# A minibinder against an ArsR family regulatory protein

The target is an ArsR family regulatory protein from Actinomycetes.

Target sequence: MLADPTRLRLMSLLSEGEYDVTALVAAVGMARPAVSQHLGKLRLAGLVSVRREGRRALYQARGGHVRRLVTEVLHAASHQVTGAPEHD

Starting binder: DEENVSDEELEKIGIRIFSLAIDVFSAGGSSDDFRKALKSFSKSELKLLLKNFDKMLDLALENPEFREKFIKFSKQ

Backbone model:
Amino acid sequence: MLADPTRLRLMSLLSEGEYDVTALVAAVGMARPAVSQHLGKLRLAGLVSVRREGRRALYQARGGHVRRLVTEVLHAASHQVTGAPEHD
Amino acid sequence: DEENVSDEELEKIGIRIFSLAIDVFSAGGSSDDFRKALKSFSKSELKLLLKNFDKMLDLALENPEFREKFIKFSKQ
Repeated sequence: MLADPTRLRLMSLLSEGEYDVTALVAAVGMARPAVSQHLGKLRLAGLVSVRREGRRALYQARGGHVRRLVTEVLHAASHQVTGAPEHD
Repeated sequence: DEENVSDEELEKIGIRIFSLAIDVFSAGGSSDDFRKALKSFSKSELKLLLKNFDKMLDLALENPEFREKFIKFSKQ
């Protein structure tokens, strides 16, 4: 899911601030239905949140806990796999 | 054998590792605390995680119980 280049670009933008779909479409240069589909998947996965402001839906990345989780799991697993194995 | 690991097994391994990480960091644990706890997993399981990270996270998030745990963690 996060390896998809479009979703990674969306997460990067949404970590900087709140944006509606129109702004995100302009930023990534994809069709609006495709952007909306990616946002739906990110929201279902708990990676972004949405709030209403009038008639606009404003998307935002959830806090650094999720980003920390991903980074820490990858780093720890890589470190232990590449570390010196014990004999036995 | 790494070549015979099913999506069901990848999901189970992923849920165990990601849940461990959530539990450790939710309790205020350090990276070192998580690294020590991760030693209960075999190198084969960790290699699977490194090779299949995105897929294993996606599979884990398809599980309703894990997804709820993950969402609660993300709100902290």

All structures and binding effects described here are computed predictions, and none has been measured.

## Binder helix 4 and the hydrophobic core

The first round makes F70S/I71R in binder helix 4. F70 rests against target L47, V66 and L69, while I71 grazes target L44 and G46. Computed binding goes down, and the starting design remains the parent. The variant cannot be placed reliably, probably because a small, polar serine leaves the hydrophobic patch uncovered, though the arginine may contribute.

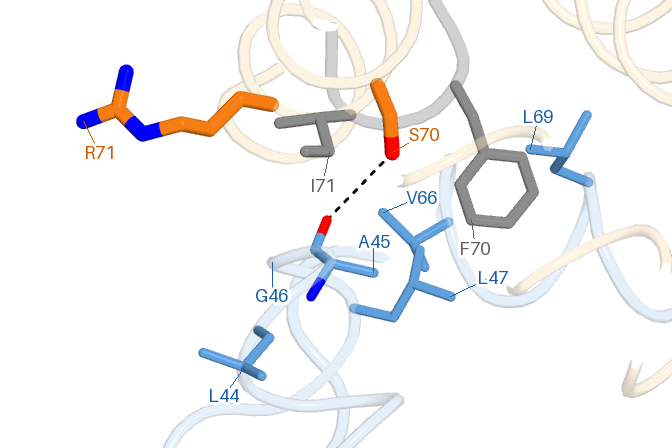
F70S/I71R beside target L44, G46, L47, V66 and L69, with old side chains in gray, new ones in orange and target residues in blue. Throughout, dashed lines are the polar contacts of just the one model drawn; the discussion ignores those that don't recur across predictions.

F34M/R67A replaces a helix 2 ring lying against target V73 and A76, and a helix 4 arginine just reaching target L44. The calculation disfavors the pair. No dependable pose emerges; flexible methionine may fill the ring's space poorly, but either mutation could be responsible.

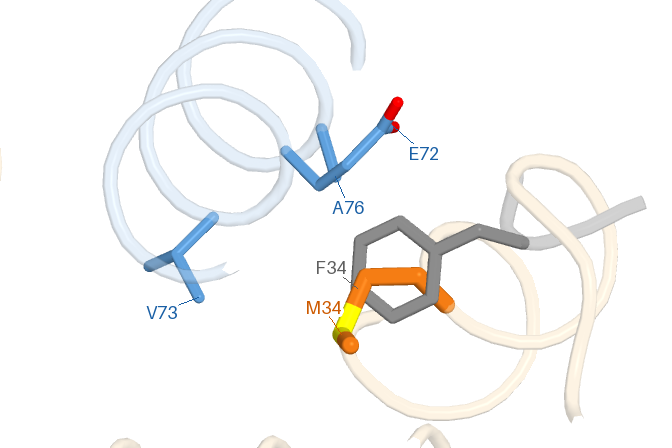
F34M with target E72, V73 and A76.

Next comes I22G/D58S. I22, in helix 1, contacts target L69, and D58, in helix 3, touches target M1 and hydrogen-bonds to its backbone. The result is a poorer predicted binder, with an uncertain position on the target. Glycine removes a nonpolar side chain and tends to loosen helices, and serine may be too short to keep the hydrogen bond.

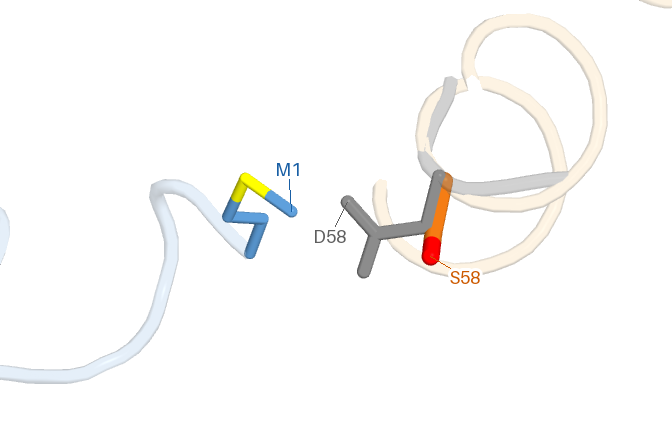
D58S near target M1, with the variant superimposed on the parent's pose.

In F53S/S74L, the helix 3 phenylalanine sits among target V70, V73 and L74, and the helix 4 serine skims target G46, R62 and V66. The modelled interface deteriorates and has no well-defined arrangement. Losing a ring from this nonpolar surface is a likely cost, and the larger leucine may also crowd its site.

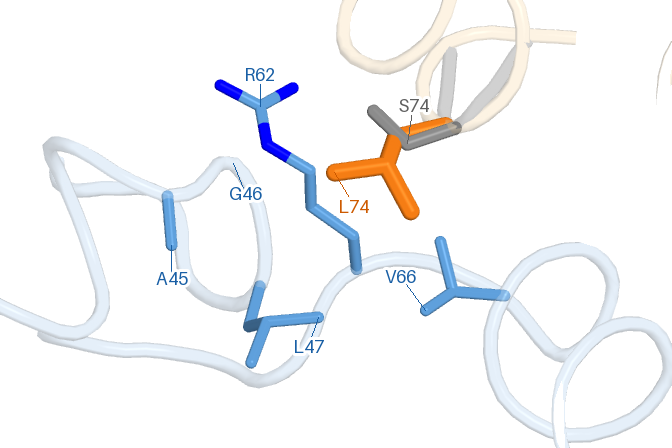
S74L near target G46, R62 and V66, overlaid on the parent's pose.

L46V/I71R shortens a helix 3 leucine that meets target A77 and Q80, and again replaces the isoleucine near target L44 and G46. Computed binding is essentially unchanged, so the parent stays. The valine keeps both partners and adds target V81, the arginine finds no lasting contact, and binder Q76 stops packing against target H65. That I71R is tolerated here suggests F70S was the main liability in the first round.

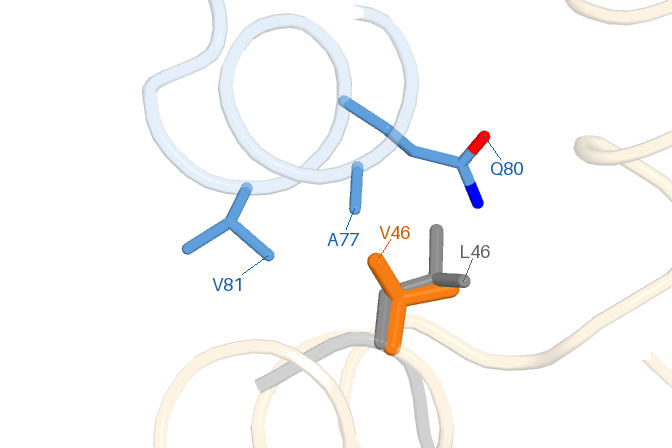
L46V with target A77, Q80 and V81, the parent superimposed on the variant's pose.

I17V/F73V trims a helix 1 residue at the fringe of target V73 and a helix 4 ring lying against target H65 and L69. This variant is disfavored by the calculation, which yields no trustworthy pose. The ring seems the greater loss, since valine has much less reach, but the mutations are not tested apart.

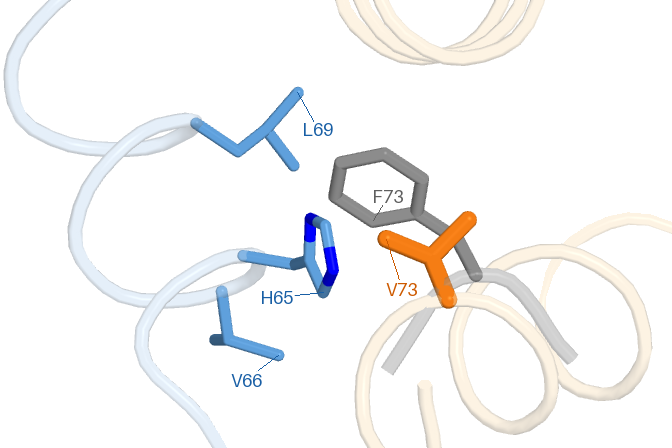
F73V near target H65, V66 and L69, overlaid on the parent's pose.

## Helices 3 and 4, around target R7 and K41 to L47

L57F/F70I enlarges a helix 3 residue that brushes target L2 and shrinks the one covering target L47, V66 and L69. Computed binding goes up, and the variant becomes the parent. F57 now lies against target R7, while I70 retains target L47. Binder F53 trades target V73 for P5, and binder D54 also reaches P5 and hydrogen-bonds to the backbone of target T6. Helix 3 appears to settle against the target's N-terminal segment, with isoleucine keeping position 70 hydrophobic, though neither mutation can be credited alone.

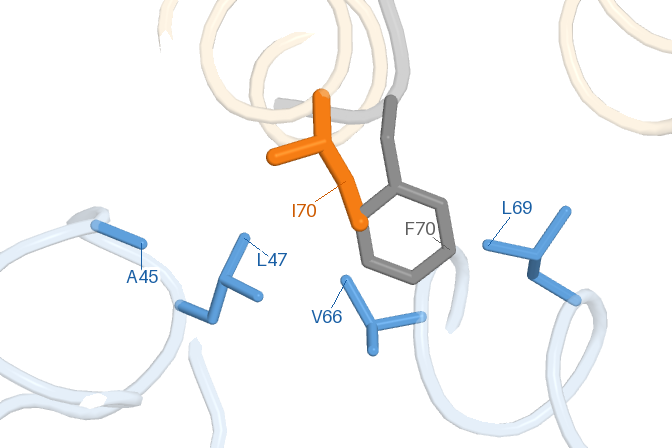
F70I with target A45, L47, V66 and L69.

L46P/I70N alters the leucine against target A77 and Q80 and the new isoleucine against target L47. The modelled interface deteriorates sharply, leaving no reliable pose. Both mutations are plausible causes: proline can disrupt helix 3, and asparagine brings a polar amide to a hydrophobic site.

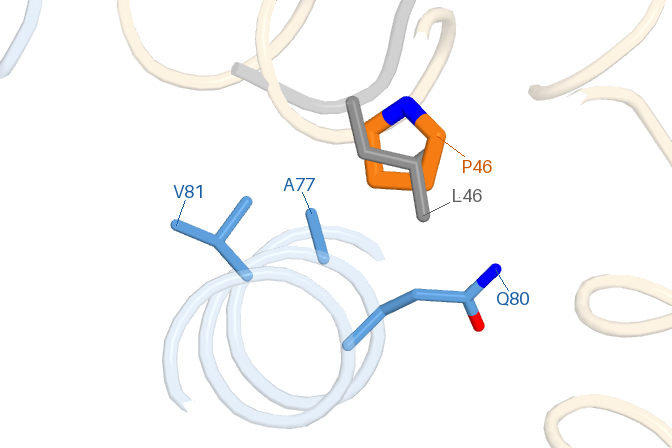
L46P with target A77, Q80 and V81.

E3N/S74A changes a loop residue with no persistent target contact and the serine lightly touching target L47, R62, H65 and V66. The calculation has no clear preference, and the parent is kept. N3 stays unengaged and A74 makes the same glancing contacts, suggesting that the serine hydroxyl adds little.

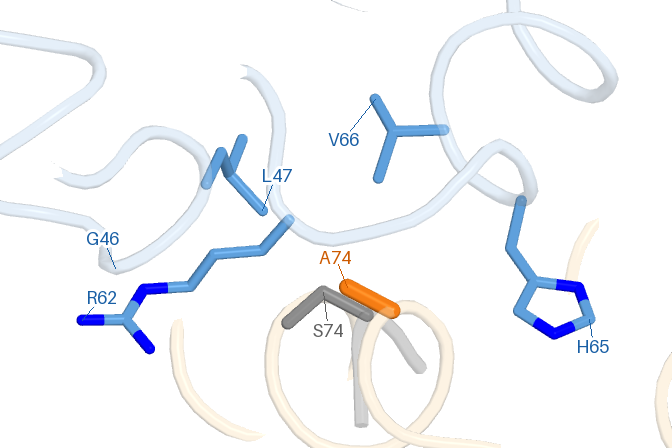
S74A with target L47, R62, H65 and V66.

E62D/I71K shortens the helix 3 glutamate that forms a salt bridge with target K41, and replaces the isoleucine now resting on target A45. The variant is a far better predicted binder, and both mutations are carried forward. D62 preserves the salt bridge, K71 only skims target A45 and L47, and binder F73 gains target V66. A shorter acid may hold the bridge with less flexibility, and lysine may suit a partly exposed site, but these modest contact changes do not explain so large a gain.

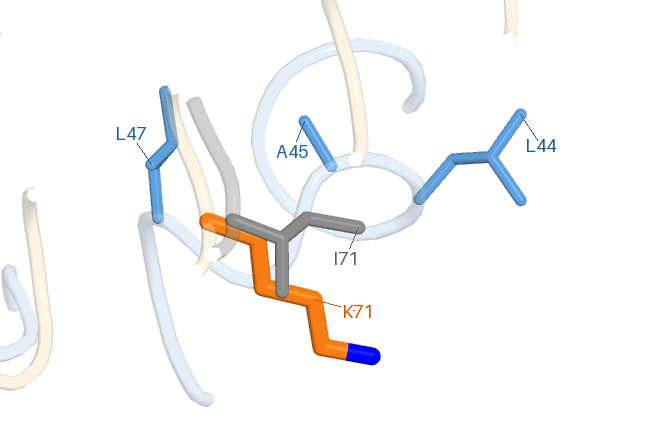
I71K with target L44, A45 and L47.

K43A/R67Y removes a helix 3 lysine at the margin of target Q80, V81 and E86, and an arginine lying along target L44 and A45. Computed binding goes down steeply. A43 merely brushes target V81, while Y67 touches target A45 and hydrogen-bonds to the L44 backbone. Elsewhere, binder D54 loses its hydrogen bond to target T6, and binder F57 leaves target R7 and V70. The new bond apparently cannot offset a poorer seating of helix 3.

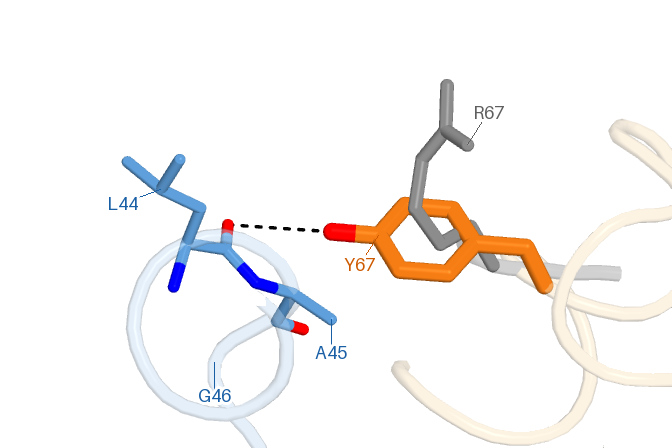
R67Y with target L44, A45 and G46.

## Along the target helix from H65 to V81

F34M/I70Q replaces the ring against target E72, V73 and A76 and the isoleucine against target L47 and V66. The calculation strongly disfavors it, and no credible placement is found. Serine, asparagine and glutamine at binder position 70 have now all accompanied losses, consistent with a need for a nonpolar side chain. F34M also appeared in an earlier disfavored pair and may share the blame.

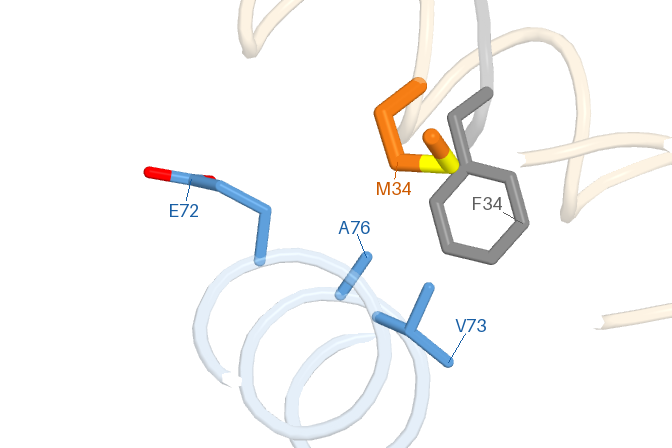
F34M beside target E72, V73 and A76.

I22W/R67M changes the isoleucine on target L69 and the arginine along target L44 and A45. A much poorer predicted binder results. W22 spreads across target L47, H65, V66 and L69, M67 keeps the arginine's partners, and the binder gains contacts elsewhere with target R68 and V73. However, binder I70 loses target V66, and binder F73 loses both V66 and L69. The bulky indole probably competes with helix 4 for the same patch, so its added contacts come at a price.

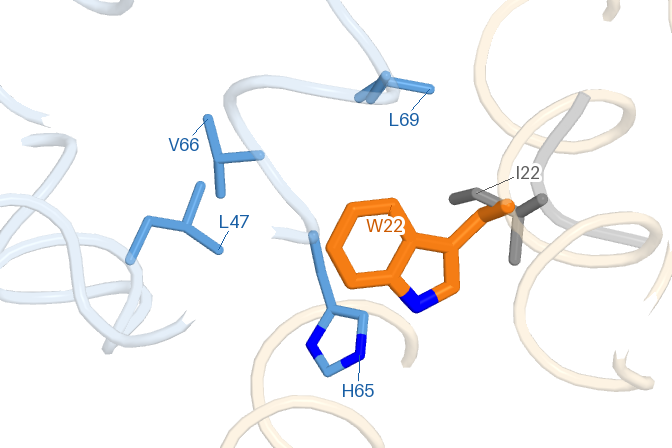
I22W with target L47, H65, V66 and L69.

L38V/L50V shortens the helix 2 leucine on target A76 and A77 and the helix 3 leucine on target A77, S78 and V81. Computed binding holds about level, and neither mutation is kept. V38 only grazes target A76 and Q80, and V50 retains just A77. Binder I17 and F18 gain target V73 and L69, respectively, while contacts elsewhere with target H65, V66 and Q80 lapse. Closer packing by helix 1 may compensate for these losses.

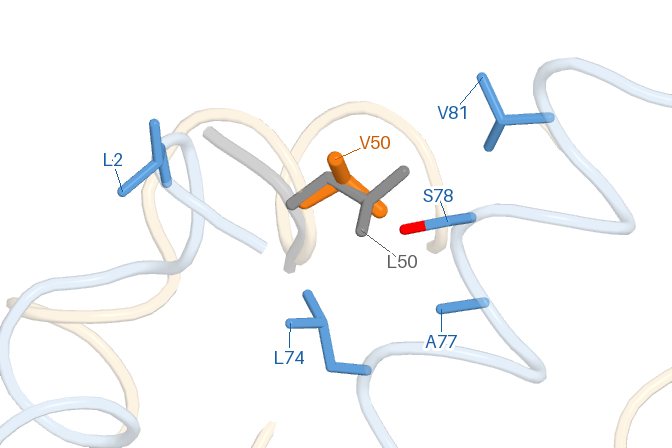
L50V with target A77, S78 and V81.

R35K/L50R alters a helix 2 arginine that just reaches target Q80, together with the same leucine on target A77, S78 and V81. The modelled interface deteriorates. R50 keeps only target S78. The K35 backbone hydrogen-bonds to target Q80, but the backbone of binder F41 ceases to. Binder L49 picks up target V73 and A77, while binder L38 loses A77 and binder Q76 loses its packing with target H65. Since valine was tolerated at position 50, a charge on this largely nonpolar surface is the likelier problem.

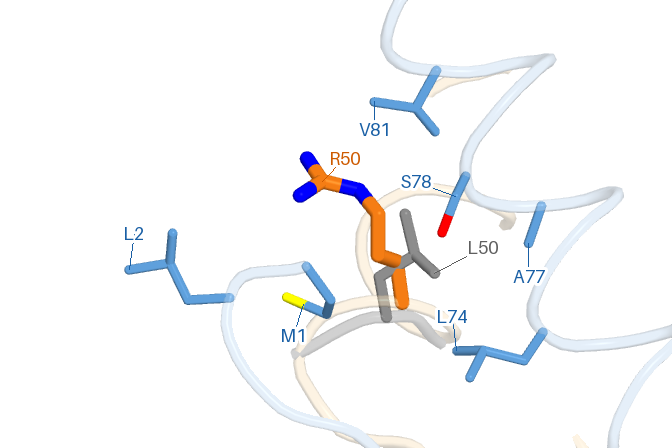
L50R with target A77, S78 and V81.

## The periphery of helices 2 and 3

D32K/S44T changes residues in helices 2 and 3, neither in steady contact with the target. The calculation favors the pair, which is retained. The new residues make no lasting target contact either, so contacts do not explain the gain; altered overall charge or helix stability might.

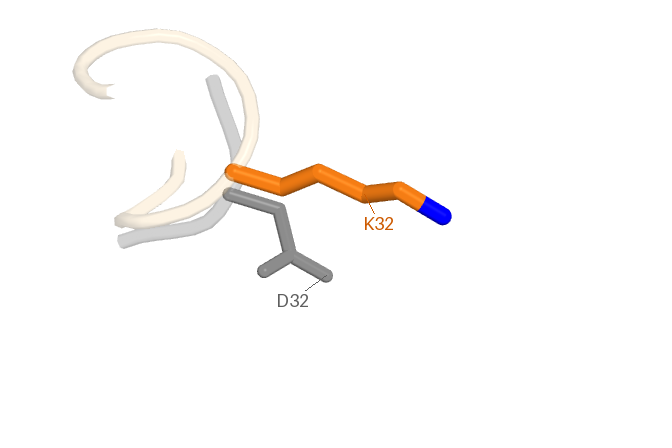
D32K, with no target residue near enough to be drawn.

## The interface as a whole

The best design carries D32K/S44T/L57F/E62D/F70I/I71K. It is a far better predicted binder than the start, and its interface is modelled with confidence.

Final binder: DEENVSDEELEKIGIRIFSLAIDVFSAGGSSKDFRKALKSFSKTELKLLLKNFDKMFDLALDNPEFREKIKKFSKQ

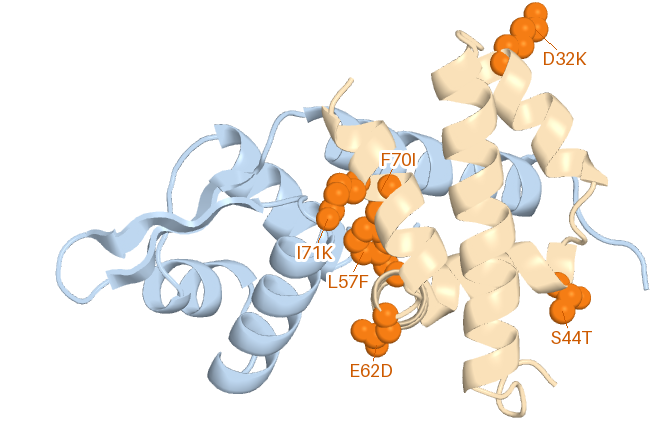
The final complex, with the target in pale blue, the binder in pale orange and side chains that differ from the start as orange spheres.

The predictions favor broad hydrophobic coverage of the target helix from H65 to V81. The binder supplies it through rings at F18, F25, F34, F53 and F73 and aliphatic side chains at I22, L38, L46 and L50, with valine tolerated at the last three. Binder position 70 appears to need a nonpolar group facing target L47 and V66, and isoleucine suffices.

Around this core, the favored design pairs binder acids with target bases: D54 and D58 with target R7, and D62 with target K41. Binder F57 also lies against R7, binder K47 pairs with target E86, and binder S31 hydrogen-bonds to target E72. Binder position 71 accepts a positive charge and position 74 a small side chain. Arginine is the safest choice at binder position 67, since every pair that replaced it was disfavored.

The predictions argue against polar or charged residues at binder positions 50, 53 and 70, losing the rings at 34 or 73, glycine or proline in the contacting helices, and bulk at 22 that intrudes on helix 4. Because every round changed two residues, these single-position preferences remain inferences.